The target was a xylose isomerase-like TIM barrel domain-containing protein from Veillonellaceae.

Target sequence: MNTIAISDLLFPAFEKYMLRALPETFGMEFFVEFGPVEYWRALLPQFNIQSRAISLHGPCVTVNLANPDDTQYLSRYEKDITFGKEINAHFIVVHTNEQWSGNKEDVQNLVIERLQELDKLAQKINGPRLAVENVGLLTNNLFNESEYLELFTKFPNIVSLIDVGHANVNQWNLPHVIQTLNEKIIAYHLHDNNGKKDQHQPIGTSSINWTELFKAINTYSPNATKVLEYANGTFKSMDELLQHLNAIESLMTKK

Starting minibinder: MDLEEFKNLHVEIAMKVVEKIKKEAKDDPKFVKALQYAGDRFKKSKTEEDFHILMSLILEHDKQ

Predicted complex (target, then binder):
């Protein structure tokens, strides 16, 4: 069951202690921007990473591909791609943008150009594939649903990661997105919200139609990694997380 | 490993990183002093708050 993974957002800092008890059937995703490579190289072995699928979340605080003044994006991603190769990470999550301004088409073209350079860099290093996430909420959404889908006709090596919470706030047609991209989707960020705010709540607790969503996932991208990206403090123990996973199992297997 | 051992591992890793960054930033004595202070505070307290303060200082340095 390495198609289910846990984001370290659930267990920041010392709460990562709990991840040491995660059964080897589950993967993990790490936000490596929040520490130098030396820190992660020393820490990650504590989580038995050799026996499970691992993914990395690329820099989203120190990098903004949509900011023309960001001249460091290649070097910052190079660190993550190199480390991802070192630990045999499955993929690296890439944001198209953080805050952006100016002419939309010009900003989109800048991001596409930078994604081309990042894809070349990942291939040169023979690093993990880059998984581009749908980001930006409401007016900050740089690539709307159709524009996001079109990205993957331009980059045969770049793959998709779908954040279902972002899609819910932006009112995307998730079954259509999933059917359209199908096996180009390498992973999902799964969490719930009320359709208005990006709340990172557990599966089944708010407004997403999870039955419809899992039917689409299981039909079109059954091998994609399902990364639980819940808010910190959602679970106070590994037992609570495992009880939750057991409670949603039948929902996650809908066809 | 228990929770106290895990916290001690974090301290051990963090102090190694602090020493490495101090060497890289030797020409910025104000930053070196701030980094050492944050590292020593975390080593003593072992609190999540002091850990995040230290990591934030390191992240701000890396933005330069």
């Amino acid at each position: 069951m390495n198609t289910i993974a846990i984001s370290d957002l659930l267990f920041p800092a010392f709460e990562k202690y709990m991840l040491r008890a995660l059964p080897e059937t589950f993967g993990m995703e790490f936000f490596v921007e929040f520490g130098p490579v030396e820190y992660w190289r020393a820490l990650l072995p504590q989580f038995n990473i050799q026996s499970r699928a691992i993914s990395l979340h690329g820099p989203c605080v120190t990098v903004n591909l949509a900011n023309p003044d960001d001249t460091q994006y290649l070097s910052r991603y190079e660190k993550d791609i190199t480390f991802g190769k070192e630990i045999n990470a499955h993929f690296i999550v890439v944001h198209t943008n953080e805050q952006w301004s100016g002419n939309k088409e010009d900003v989109q073209n800048l991001v596409i150009e930078r994604l081309q350079e990042l894809d070349k860099l990942a291939q040169k290093i023979n690093g993990p594939r880059l998984a581009v996430e749908n980001v930006g909420l409401l007016t900050n959404n740089l690539f709307n649903e159709s524009e996001y889908l079109e990205l993957f006709t331009k980059f045969p090596n770049i793959v998709s990661l779908i954040d279902v919470g972002h899609a819910n706030v932006n009112q995307w047609n998730l079954p259509h997105v999933i059917q359209t991209l199908n096996e180009k989707i390498i992973a999902y960020h799964l969490h719930d919200n009320n359709g208005k705010k990006d709340q990172h709540q557990p599966i089944g607790t708010s407004s997403i139609n999870w039955t419809e969503l899992f039917k689409a996932i299981n039909t079109y991208s059954p091998n994609a990694t399902k990364v639980l990206e819940y808010a910190n403090g959602t679970f106070k123990s590994m037992d609570e997380l495992l009880q939750h996973l057991n409670a949603i199992e039948s929902l996650m297997t809908k066809k | 490993m228990d929770l106290e051992e895990f916290k001690n591992l974090h301290v051990e890793i963090a102090m190694k990183v602090v020493e490495k960054i101090k060497k890289e930033a030797k020409d910025d004595p104000k930053f070196v002093k701030a980094l050492q202070y944050a590292g020593d505070r975390f080593k003593k307290s072992k609190t999540e708050e002091d850990f995040h303060i230290l990591m934030s200082l390191i992240l701000e340095h890396d933005k330069q």

All structures and binding effects described here were predicted by computation, not measured.

The first design introduced p.Lys7Trp + p.Lys46Val, in the binder's first helix and a loop. Neither lysine had assignable contacts, because the starting template could not be placed reliably on the target. The variant scored below it and was dropped. Its placement was also uncertain, leaving no structural explanation.

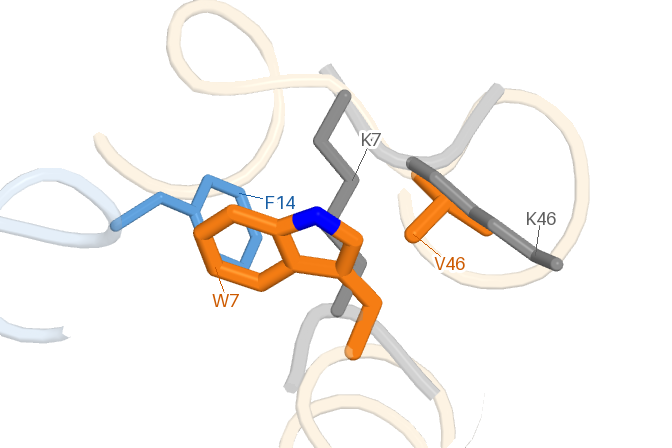
The p.Lys7Trp + p.Lys46Val sites near target Phe14, with old side chains gray, new ones orange and target residues blue. Here and below, any dashes link polar atoms that lie close in one sampled model; the text follows the consensus of the predictions, so the two can differ.

Next came p.Lys63Asn in helix 3, where the lysine's partners were likewise unknown. This design scored above the start and became the template for further substitutions. Asn63 lay against target Thr62 and Arg76 and made a backbone hydrogen bond with the latter. Removing a positive charge beside an arginine may have helped the binder settle.

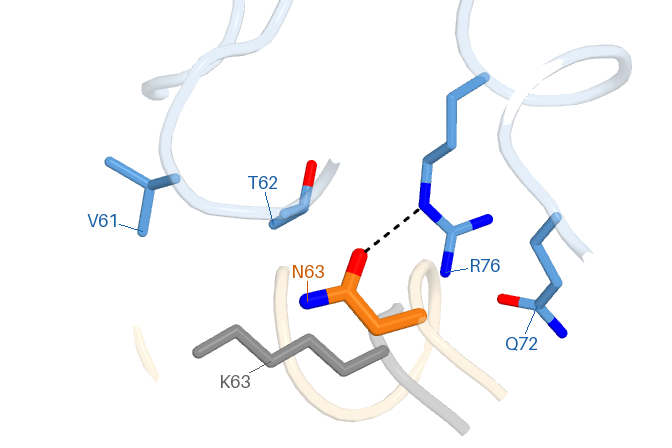
The p.Lys63Asn site with target Val61, Thr62, Gln72 and Arg76.

In helix 3, p.Phe51Asp replaced a ring that rested on target Phe14 and Tyr39. It scored far below the template. No dependable binding arrangement remained, probably because a short, charged side chain was costly to bury against aromatic rings.

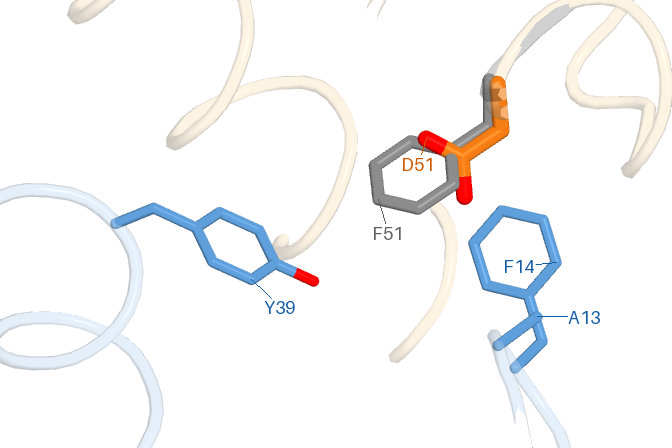
The p.Phe51Asp site with target Ala13, Phe14 and Tyr39.

The substitution p.Glu49Lys reversed the charge of a helix 3 residue that had no persistent target contact. Scoring above the template, it was carried forward. Lys49 found no regular partner either, so the contacts did not explain the gain.

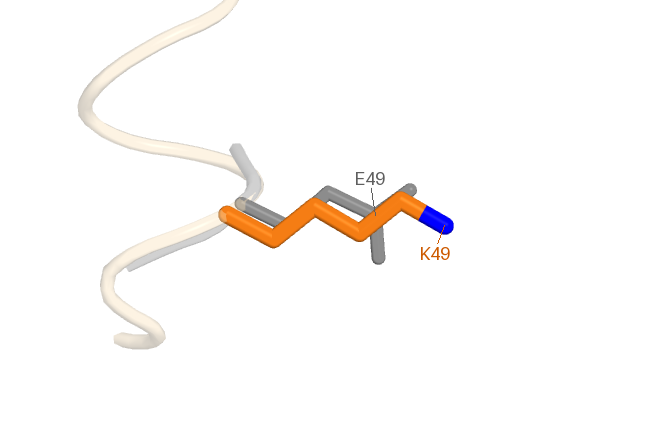
The p.Glu49Lys site, with no target residue near enough to draw.

At the binder's N-terminus, p.Met1Tyr + p.Asp2Gln replaced a methionine that met target Arg20 through packing and a backbone hydrogen bond, and an aspartate that grazed target Tyr17. The pair scored below the template. Gln2 leaned on Tyr17, binder Glu5 gained a salt bridge to Arg20, and binder Val17 reached target Glu38, but Tyr1 held on to nothing. Losing the terminal attachment may have outweighed those additions.

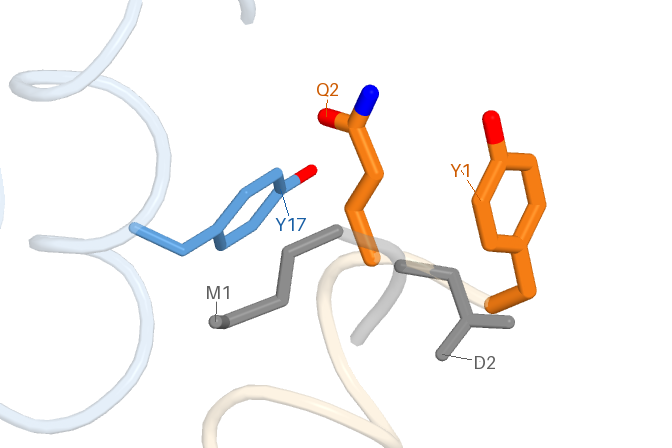
The p.Met1Tyr + p.Asp2Gln sites near target Tyr17, with the old binder overlaid on the new pose.

Another design combined p.His10Phe + p.Phe51Tyr + p.Met55Leu. His10 in helix 1 and Phe51 both contacted target Phe14 and Tyr39, with the histidine hydrogen-bonded to Tyr39, while Met55 in helix 3 skimmed target Phe34, Gly35 and Pro36. The combination scored far below the template and could not be docked with confidence. Phenylalanine's inability to supply the histidine's hydrogen bond was one possible cause, but no substitution was isolated.

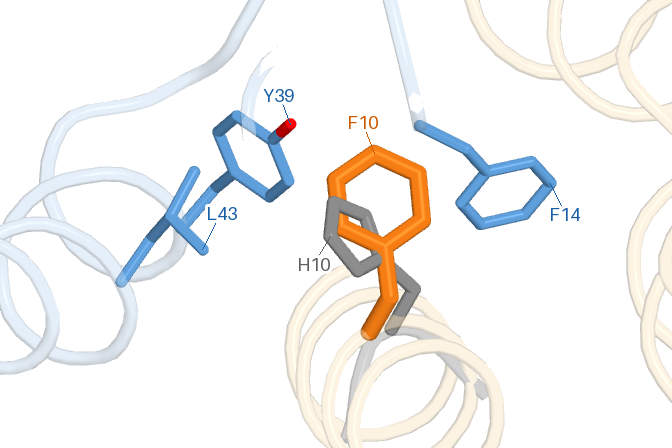
The p.His10Phe site with target Phe14, Tyr39 and Leu43.

With p.Phe6Tyr, a hydroxyl was added to a helix 1 ring surrounded by target Phe14, Lys16, Tyr17, Arg20, Leu43 and Phe47. The result scored far below the template, and the binder's position became uncertain. This largely nonpolar pocket probably offered the hydroxyl too little room or no hydrogen-bonding partner.

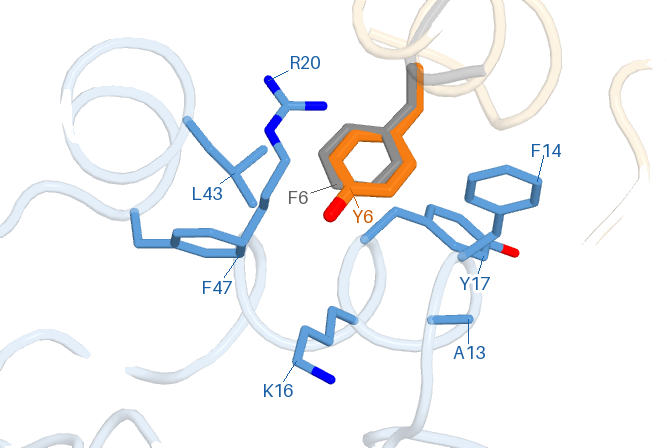
The p.Phe6Tyr site among target Phe14, Lys16, Tyr17, Arg20, Leu43 and Phe47.

On its own, p.His10Gln exchanged the histidine that touched target Phe14 and bonded to target Tyr39. This scored below the template. Gln10 kept the hydrogen bond and the Phe14 contact but traded packing against Tyr39 for target Leu43. Binder Ala14 and Val17 gained contacts, while binder Phe51 left Phe14 and binder Leu59 left target Gly35. The ring's shape therefore seemed to matter alongside its polarity.

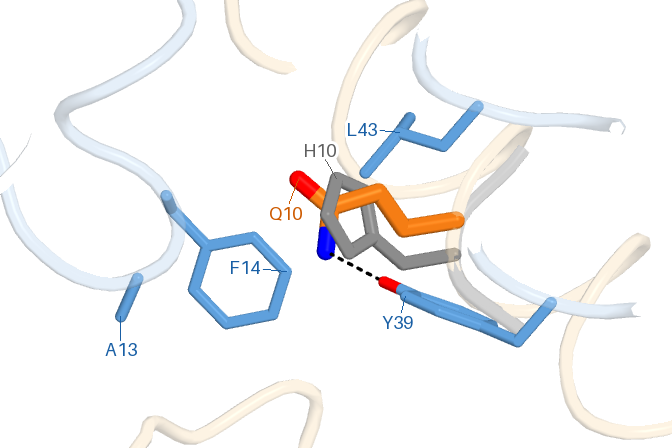
The p.His10Gln site with target Ala13, Phe14, Tyr39 and Leu43.

The loop substitution p.Lys46Tyr replaced a lysine that only brushed target Phe14. It scored far below the template and yielded no trustworthy pose. So faint an original contact could not account for the drop.

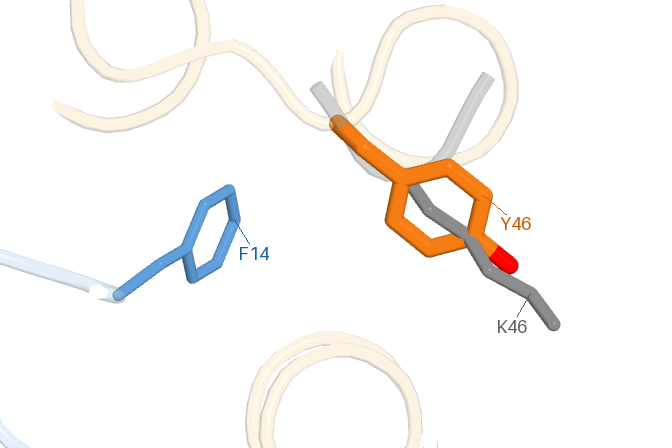
The p.Lys46Tyr site beside target Phe14.

In p.Phe6Leu + p.Leu9Ile + p.Glu48Asp, the pocket phenylalanine changed together with Leu9 in helix 1, which touched target Gln46, and Glu48 in helix 3, which touched target Ala13. This design scored far below the template, with no well-defined complex. Leucine may have underfilled the pocket, although the other substitutions could have contributed.

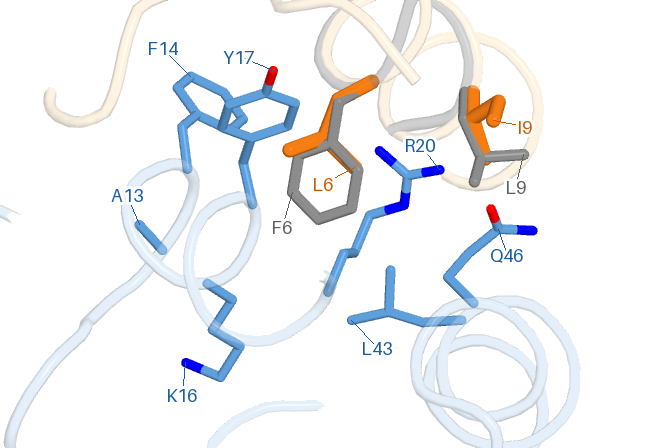
The p.Phe6Leu + p.Leu9Ile sites near target Phe14, Tyr17, Leu43 and Gln46, with the variant overlaid on the earlier pose.

Within helix 1, p.Lys7Val + p.Val17Ile altered a lysine lying against target Phe14 and a valine just within reach of target Pro36 and Glu38. The pair scored far above the template and replaced it. Val7 retained the Phe14 contact and Ile17 settled against target Glu38 and Tyr39, though binder Lys20 stopped packing against Glu38. Better nonpolar coverage was a plausible reason, but the credit could not be divided.

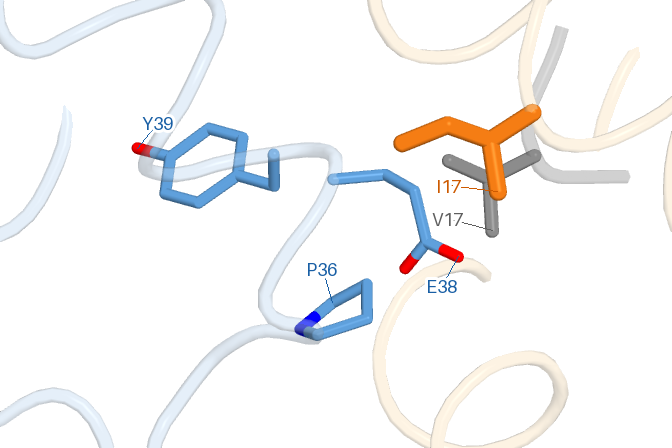
The p.Val17Ile site with target Pro36, Glu38 and Tyr39.

The single substitution p.Phe6Ile replaced the ring in the pocket bordered by target Phe14, Arg20 and Leu43. It scored far below the new template. Ile6 reached most of the same residues but not Arg20, and binder Met1 lost its backbone hydrogen bond to that arginine. Hydrophobicity alone was apparently insufficient without phenylalanine's length and flat shape.

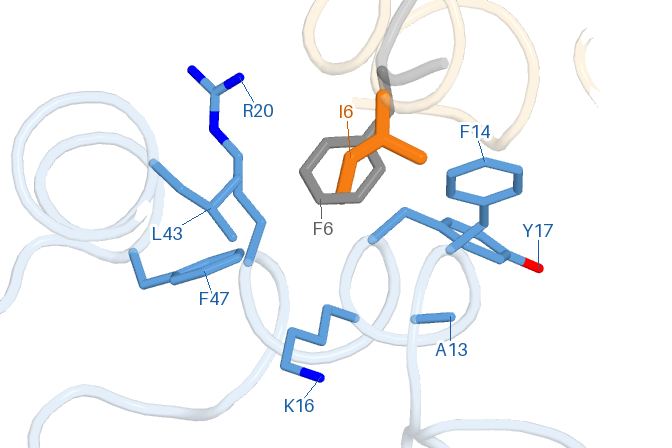
The p.Phe6Ile site among target Phe14, Lys16, Tyr17, Arg20, Leu43 and Phe47.

Near the end of helix 3, p.Asp62Trp removed an aspartate that sat near the like-charged target Glu38 and formed a salt bridge and backbone hydrogen bond with target Lys79. The variant scored far below the template. Trp62 covered target Pro36 and Glu38 and kept the backbone bond, but not the salt bridge. Although binder Met55 and Asn63 gained contacts, Asn63 lost its backbone bond to target Arg76, and binder Leu59 left target Phe34. The bulky indole may have displaced its neighbors.

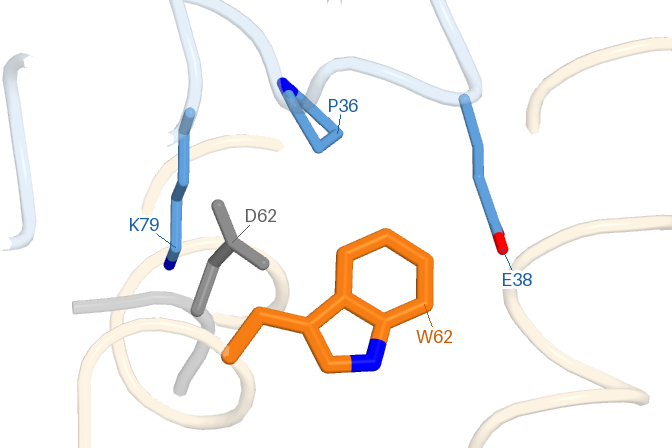
The p.Asp62Trp site with target Pro36, Glu38 and Lys79.

Early in helix 1, p.Leu3Ile changed the branching of a side chain touching target Phe14 and Tyr17. It scored about level with the template and was not adopted. Ile3 retained only Tyr17, to which binder Met1 gained a backbone hydrogen bond, perhaps offsetting the loss.

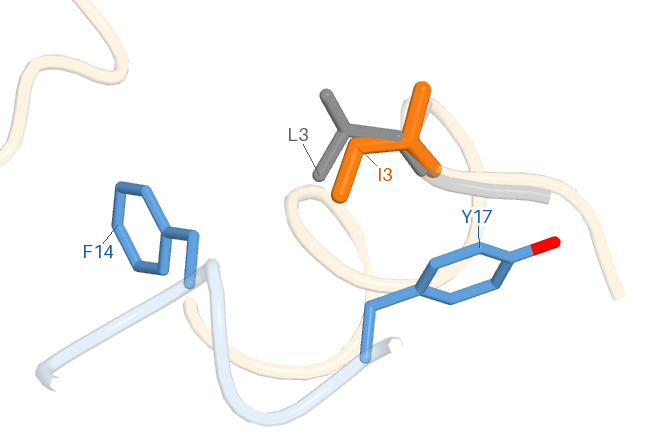
The p.Leu3Ile site with target Phe14 and Tyr17.

The design p.Asp2Thr + p.Ala14Leu + p.Glu48Val spanned the N-terminal loop and helices 1 and 3. Binder Asp2 and Ala14 lacked lasting contacts, whereas Glu48 lay against target Ala13 and Phe14. It scored above the template, and all three substitutions were kept. Thr2 grazed target Tyr17, binder Leu14 reached target Tyr39, and Val48 preserved the glutamate's contacts. Binder Met1 and Leu3 also gained backbone hydrogen bonds to Tyr17. Nonpolar side chains plausibly suited this aromatic surface, though none was tested separately.

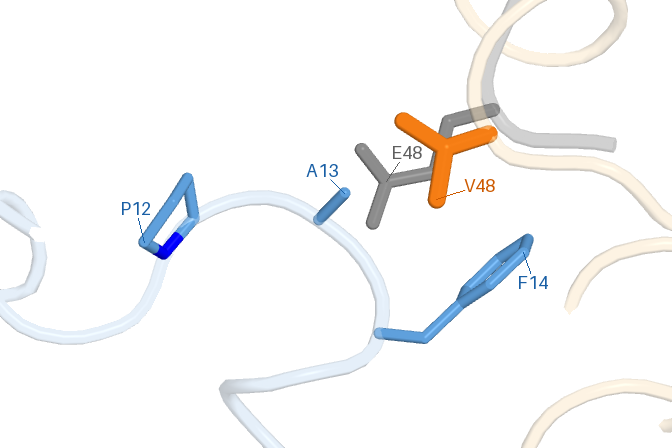
The p.Glu48Val site with target Pro12, Ala13 and Phe14.

Tested alone, p.Leu9Ile changed the leucine resting on target Gln46. The design scored roughly even with the template, which stayed in place. Ile9 scarcely reached Gln46, and the backbone bonds from binder Met1 to target Arg20 and binder Leu3 to target Tyr17 disappeared. This tolerance suggested that Ile9 had not driven the earlier drop alongside p.Phe6Leu + p.Glu48Asp.

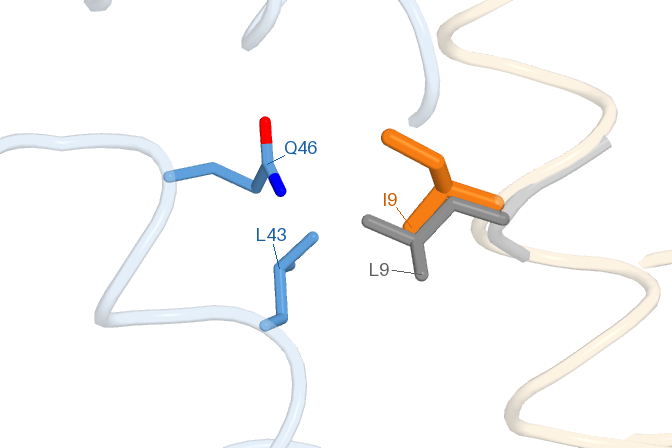
The p.Leu9Ile site with target Leu43 and Gln46.

In p.Glu4Pro + p.Phe51Tyr + p.Asp62Tyr, the replaced residues were a helix 1 glutamate without a regular partner, the ring against target Ala13, Phe14 and Tyr39, and the aspartate paired with target Lys79. The trio scored on a par with the template and was set aside. Pro4 remained unengaged, Tyr51 kept its packing and added a hydrogen bond to Tyr39, and Tyr62 retained target Pro36 and the backbone bond to Lys79. The salt bridge was thus either dispensable or compensated for.

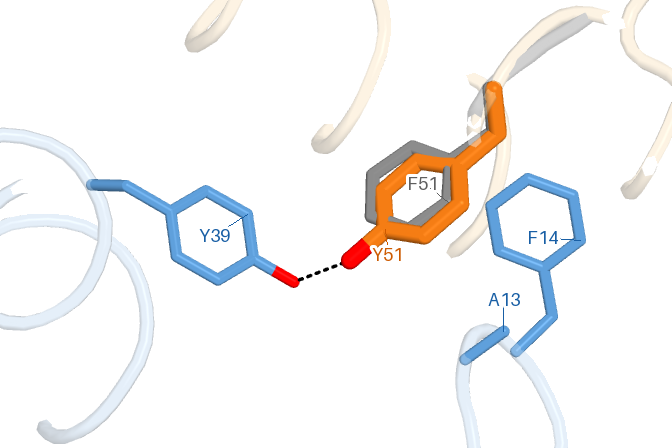
The p.Phe51Tyr site with target Ala13, Phe14 and Tyr39.

The pair p.Leu3Met + p.Val48Ile replaced a leucine against target Tyr17 and a valine against target Ala13 and Phe14. Scoring about the same, it left the template unchanged. Met3 preserved both packing and the backbone bond with Tyr17, while Ile48 retained only Phe14. Both sites seemed tolerant of similar nonpolar residues.

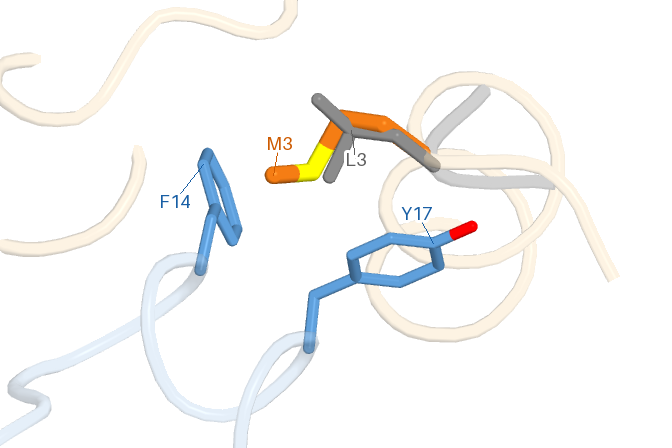
The p.Leu3Met site with target Phe14 and Tyr17.

The best design of the series carried p.Asp2Thr + p.Lys7Val + p.Ala14Leu + p.Val17Ile + p.Glu48Val + p.Glu49Lys + p.Lys63Asn. It scored far above the start, and its interface was predicted with confidence.

Final minibinder: MTLEEFVNLHVEILMKIVEKIKKEAKDDPKFVKALQYAGDRFKKSKTVKDFHILMSLILEHDNQ

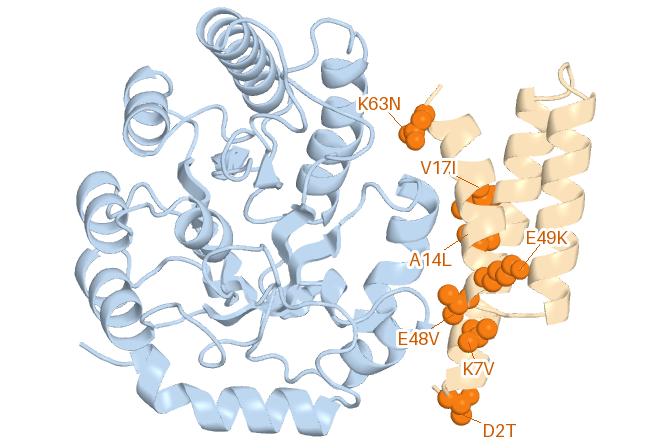
The whole final complex, with the target pale blue, the binder pale orange and side chains differing from the start as orange spheres.

Overall, the predictions favored a binder that covered target Phe14, Tyr17, Tyr39 and Leu43 with closely fitting, mostly nonpolar side chains. On the binder, that meant phenylalanine at position 6, histidine at 10 for both ring packing and a hydrogen bond, and an aromatic ring at 51. Aliphatic residues at 7, 14, 17 and 48 were favored in combination, while 3 and 9 tolerated conservative changes. At the edges, the preferred design held binder Met1 against target Arg20, binder Asp62 against target Lys79, and a neutral binder Asn63 against target Arg76. Lysine was preferred at binder positions 46 and 49 for reasons the contacts left unclear.

The predictions disfavored shrinking or hydroxylating binder Phe6, placing an acid at 51, setting lysine at 63 beside the target's arginine, or putting tryptophan at 62. Added contacts did not reliably improve predicted binding when established ones were lost.